# Edits to an antibody Fv directed at a VRR-NUC domain-containing protein

The target is a VRR-NUC domain-containing protein: MKKEETSEKVFERELSKFVEESGGMAVKLLSQFIKGLPDRMFLLKSGIVVFVEFKSTGKKPTKIQSYIHAKIQALGFQVLVVDSVETYEEAKKIINHLLTMQKILYGR

The starting Fv, numbered sequentially along each chain, is: VH: EVQLVESGGGVVQPGRSLRLSCAASGFTFSDYSMHWVRQAPGKGPEWVAVIVRKEGRKHSADSVKGRFTISRDNSFNTLYLQMNSLGPEDTAVYYCARIHIPPNGGRFLRDNNFWGQGTLVTVSS VL: QSVLTQPPSVSGAPGQRVTISCTGSSSDIDGFPFVHWYQQLPGRAPKLLIFDNYLRASGVPDRFSGSKSGTSASLAITGLQTEDEAYYYCQSGLDGTVRVVFGGGTKVTVL

All structures and binding outcomes here are computational predictions, and none comes from an assay.

Mutant 1. The edits are light-chain F34W, D52W, Y54D and T97D. F34 contacts target Q78, I94, H97 and L98, D52 hydrogen-bonds to Q78, Y54 bonds to Q73 and the V79 backbone, and T97 grazes M101. Predicted binding is greatly reduced from the start. No reliable pose emerges, although two tryptophans near target Q78 could plausibly cause crowding.

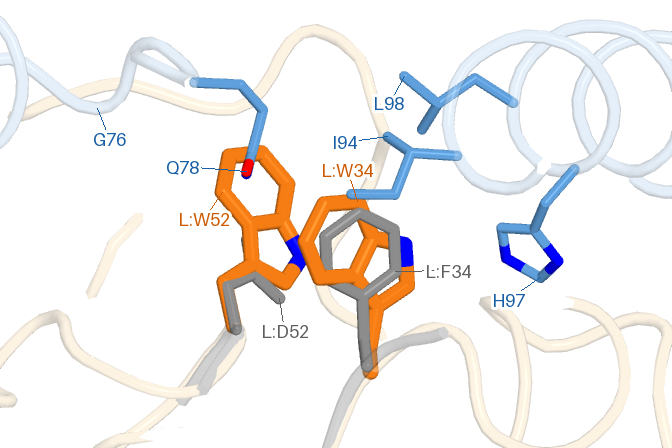
Light-chain F34W and D52W overlaid on the starting pose near target Q78, I94 and H97, with old side chains gray, new ones orange and target residues blue. Dashes in these pictures mark polar contacts in a single prediction; the text goes by what most predictions agree on, which may be fewer bonds.

Mutant 2. Heavy-chain V52T and R110Q accompany light-chain F34H and Y54F. V52 brushes target I104 and L105, R110 has no stable contact, and F34 and Y54 sit as above. The predicted loss is large, and the binding mode is uncertain. Histidine may be too polar for target I94 and L98, and phenylalanine lacks tyrosine's hydrogen-bonding hydroxyl.

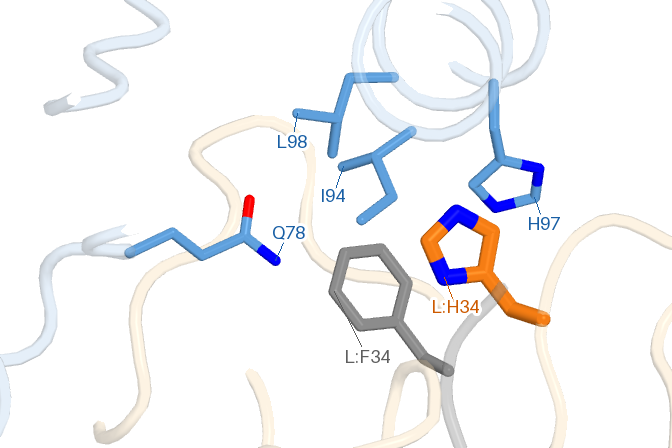
Light-chain F34H with target Q78, I94, H97 and L98.

Mutant 3. Heavy-chain P102I and L109P join light-chain F34L and G96F. The P102 backbone bonds to target H97, which F34 also contacts; L109 grazes target G76, and G96 skims T100, M101 and I104. Predicted binding is improved, and this mutant becomes the current lead. I102 now lies against target L98, M101, Q102, L105 and Y106, and F96 against T100, M101 and I104. L34 retains target I94 and H97, while P109 has no lasting contact. Better hydrophobic coverage of the target helix probably contributes, though no edit is isolated.

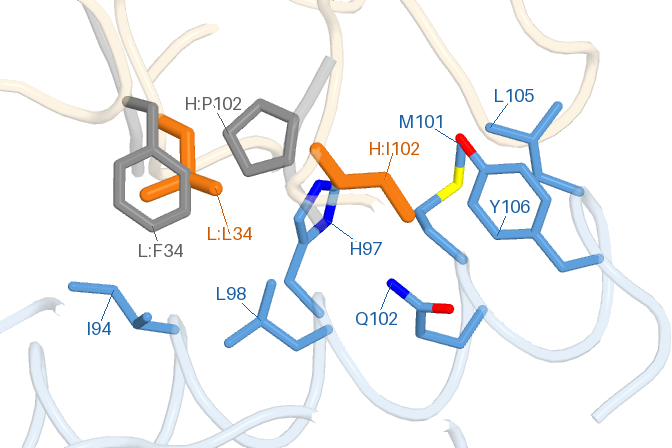
Heavy-chain P102I and light-chain F34L with target I94, H97, L98, M101 and L105.

Mutant 4. The edits are heavy-chain S33Y and P103S with light-chain P33F and D52H. S33 grazes target L105, and P103 grazes I48, L98, Q102 and Y106. Light-chain P33 rests on target K93, I94 and H97, and D52 on Q78. The set is predicted to diminish binding sharply. Two new aromatic rings may crowd the helix, but there is no dependable pose to confirm this.

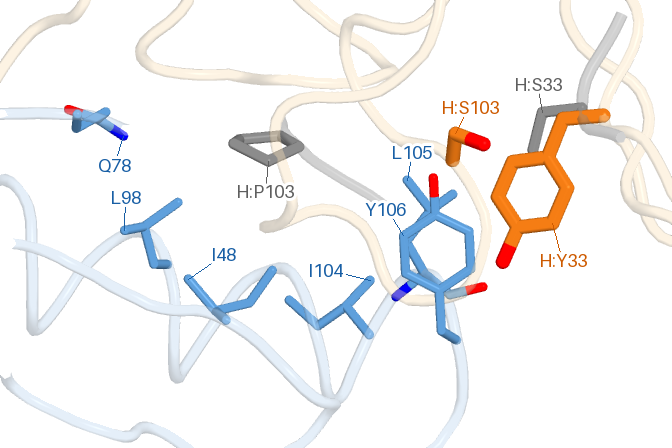
Heavy-chain P103S and S33Y overlaid on the lead's pose near target I48, L98, L105 and Y106.

Mutant 5. This mutant carries light-chain P33L, Y54R and L55I. P33 meets target K93, I94 and H97; Y54 meets Q73, L80 and the V79 backbone; and L55 meets Q73, F77 and Q78. A large predicted loss follows. L33 keeps its partners, but R54 retains only the bond to target V79, and I55 trades F77 and Q78 for G76. Lost aromatic packing is one possible cause.

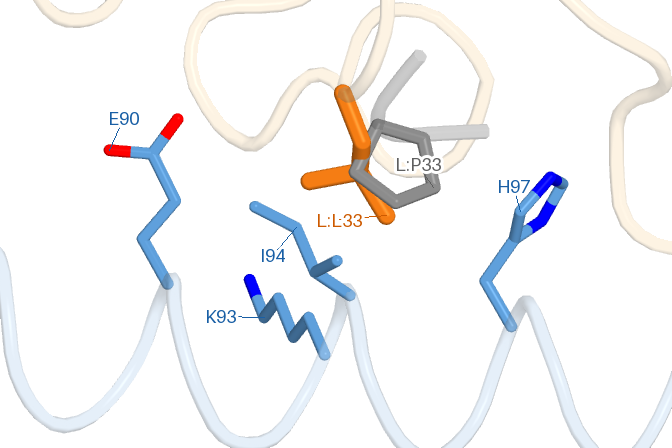
Light-chain P33L with target E90, K93, I94 and H97.

Mutant 6. The edits are light-chain L55Q, D95Y and T97S. Only L55 has steady contacts, with target Q73, F77 and Q78. The combination is predicted to boost binding and becomes the current lead. Y95 covers target K93, I94 and H97, Q55 rests on G76, and S97 grazes M101. Light-chain F96 also gains target K93 and N96, and its backbone bonds to H97. The adjacent aromatic rings along the helix are a likely source of the gain.

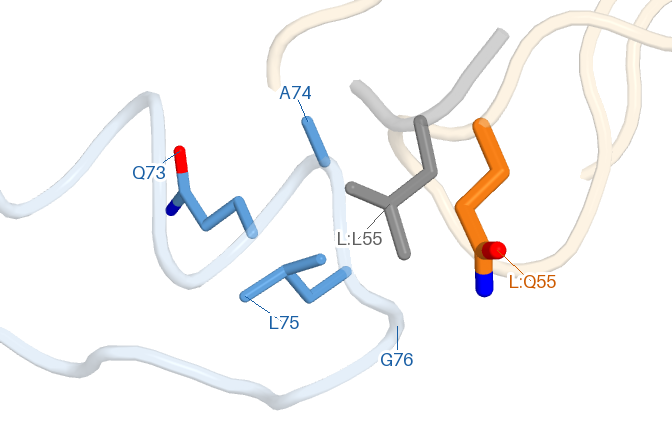
Light-chain L55Q near target Q73 and G76, with the old binder overlaid on the new pose.

Mutant 7. Heavy-chain V52T comes with light-chain D30N and S97Y. D30 forms a salt bridge with target K93, while V52 and S97 brush target I104 and M101, respectively. Predicted binding is much reduced, and the Fv cannot be placed reliably. Neutralizing D30 would remove the salt bridge, though either other edit could also matter.

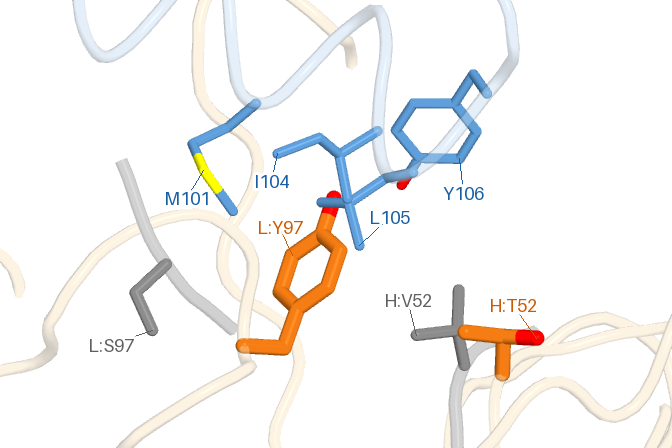
Light-chain S97Y and heavy-chain V52T overlaid on the lead's pose near target M101, I104 and L105.

Mutant 8. Light-chain Y54F, Y95M, F96L and S97P are combined. Y54 contacts target Q73; Y95 covers K93, I94 and H97; F96 covers K93, N96, H97 and T100; and S97 grazes M101. These edits are predicted to destabilize the complex strongly. The pose shifts, leaving F54 and M95 with marginal contacts and P97 with no steady one, while L96 settles on target T100, M101 and I104. Aliphatic side chains may substitute poorly for the aromatic pair.

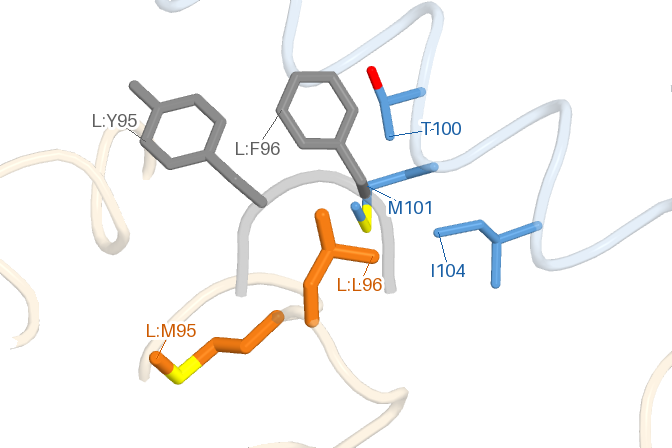
Light-chain F96L and Y95M near target T100, M101 and I104, with the old binder overlaid on the new pose.

Mutant 9. Heavy-chain I102V, G105D and R107Y accompany light-chain F96T. I102 and F96 lie along the target helix, whereas G105 and R107 only skim target G47 and Y106. The result is a large predicted loss. In a shifted pose, V102 contacts target H97, L98 and M101, D105 bonds to Y106, T96 grazes I104, and Y107 has no stable partner. The new hydrogen bond apparently cannot offset the reduced packing.

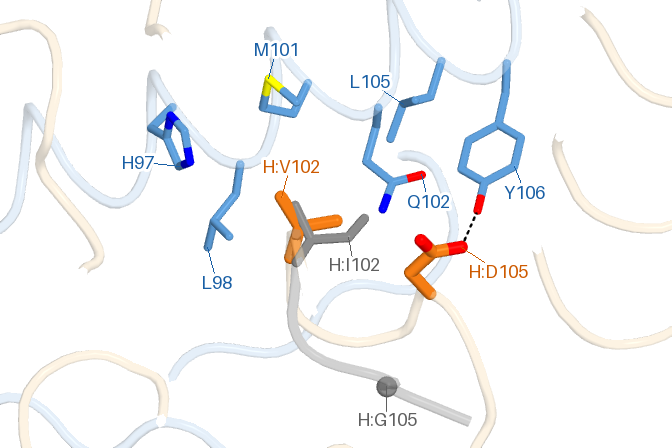
Heavy-chain I102V and G105D with target H97, L98, M101 and Y106.

Mutant 10. The edits are heavy-chain E55D and I101L with light-chain Y95L and F96G. E55 has no steady contact, I101 touches target L105, and the aromatic pair shares target K93 and H97. Predicted binding is greatly reduced. D55 stays unengaged and L101 adds target M101, but L95 keeps only H97, and G96 only its backbone bond to H97. That bond seems insufficient without the rings.

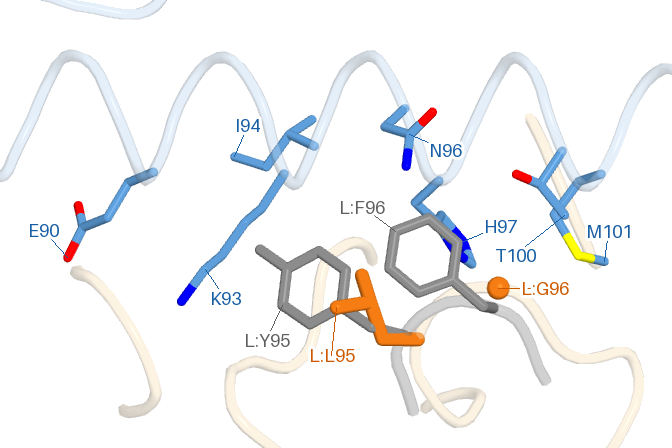
Light-chain F96G and Y95L with target K93, I94, N96, H97 and T100.

Mutant 11. Heavy-chain V52I and F108R join light-chain P33A. V52 grazes target I104, F108 lacks a stable contact, and P33 rests on target H97. The predicted loss is large, with no trustworthy pose. Removing proline might loosen the loop, but the contacts do not explain the result.

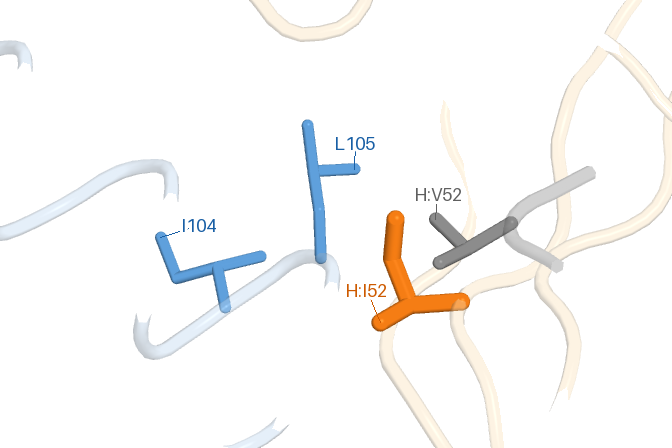
Heavy-chain V52I with target I104 and L105.

Mutant 12. Heavy-chain E55Y and P103S come with light-chain D30Y. E55 is unengaged, P103 brushes target L98, and D30 pairs with target K93. The edits are predicted to diminish binding markedly. Y55 finds no partner, the S103 backbone bonds to target Q102, and Y30 lies against target E90. As in mutant 7, losing the salt bridge is a plausible cause, as here is losing proline's rigidity.

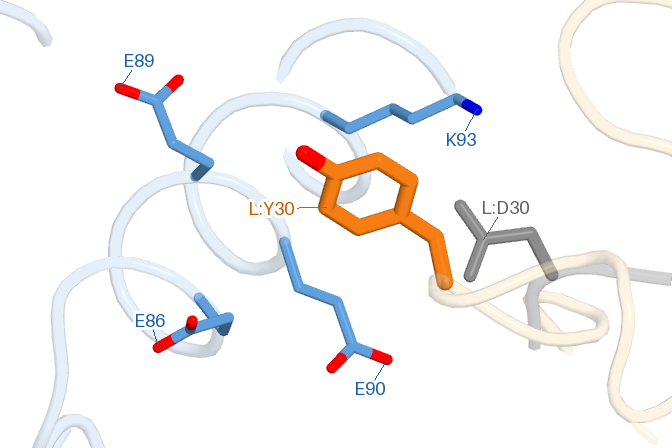
Light-chain D30Y near target E90 and K93, with the old binder overlaid on the new pose.

Mutant 13. The edits are heavy-chain I101L and F108R with light-chain L34F. Only I101 has a steady contact, with target L105. Predicted binding is essentially unchanged, so the current lead stays. L101 adds target M101, F34 reaches Q78 and L98, and R108 remains unengaged, so extra contacts bring no evident benefit. Tolerance of I101L and F108R here suggests that other edits drive the losses in mutants 10 and 11.

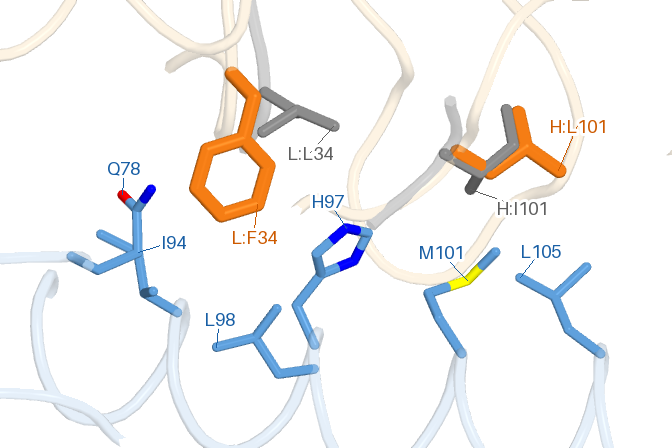
Heavy-chain I101L and light-chain L34F with target Q78, L98, M101 and L105.

Mutant 14. Heavy-chain E55D, R57K and R107G accompany light-chain F96D. E55 and R57 lack stable contacts, R107 skims target Y106, and F96 covers target K93, N96, H97 and T100. Predicted binding is reduced. The new heavy-chain residues make no steady contact, and D96 keeps only target T100 and its backbone bond to H97. Loss of the ring's broad surface is the likeliest reason.

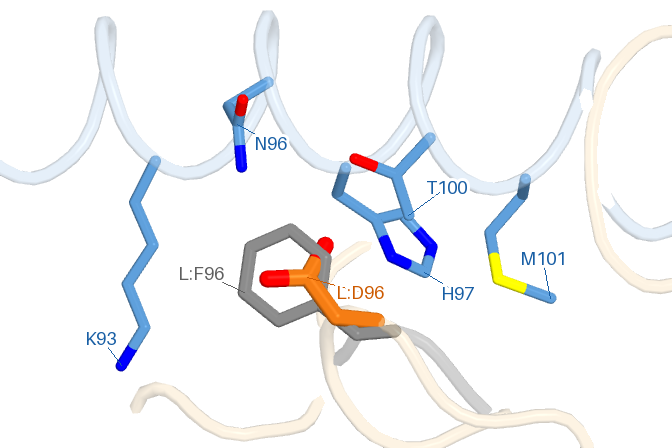
Light-chain F96D with target K93, N96, H97 and T100.

Mutant 15. Heavy-chain R107I joins light-chain Y54L, Q55N and L94T. R107 and L94 graze target Y106 and H97, while Y54 and Q55 rest on target Q73 and G76. The set is predicted to destabilize the complex severely, and no pose is well defined. Shorter side chains may fail to reach target Q73 and G76.

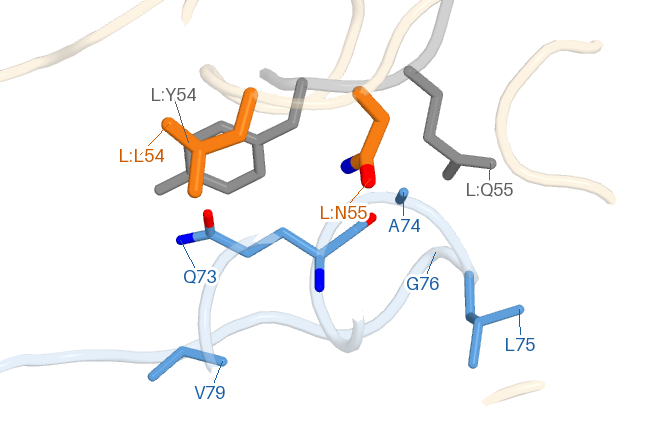
Light-chain Y54L and Q55N overlaid on the lead's pose near target Q73, G76 and V79.

The best design overall is mutant 6, with predicted binding greatly improved over the start. It carries heavy-chain P102I and L109P and light-chain F34L, L55Q, D95Y, G96F and T97S.

Its sequence is: VH: EVQLVESGGGVVQPGRSLRLSCAASGFTFSDYSMHWVRQAPGKGPEWVAVIVRKEGRKHSADSVKGRFTISRDNSFNTLYLQMNSLGPEDTAVYYCARIHIIPNGGRFPRDNNFWGQGTLVTVSS VL: QSVLTQPPSVSGAPGQRVTISCTGSSSDIDGFPLVHWYQQLPGRAPKLLIFDNYQRASGVPDRFSGSKSGTSASLAITGLQTEDEAYYYCQSGLYFSVRVVFGGGTKVTVL

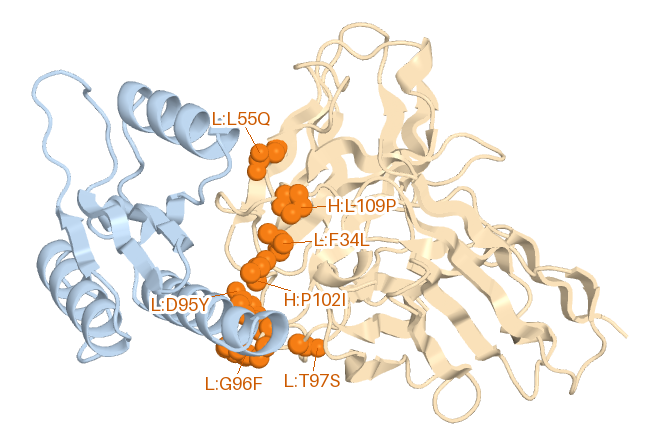
The final complex, with the target pale blue, the binder pale orange and side chains that differ from the start as orange spheres.

The predictions favor broad packing along the target helix from K93 to Y106. At one end, this means aromatic light-chain Y95 and F96 around target H97, supported by light-chain P33 and by acidic D30 opposite target K93. At the other, it means hydrophobic heavy-chain I102 across target L98 to Y106, with heavy-chain R53 and an aliphatic residue at heavy-chain 101 against target L105. Light-chain Y54 and Q55 add a second patch at target Q73 and G76.

The predictions disfavor shrinking the aromatic pair or heavy-chain I102, neutralizing light-chain D30, and replacing light-chain P33, light-chain Y54 or heavy-chain V52. Because every mutant combines several edits, each single-position preference remains an inference.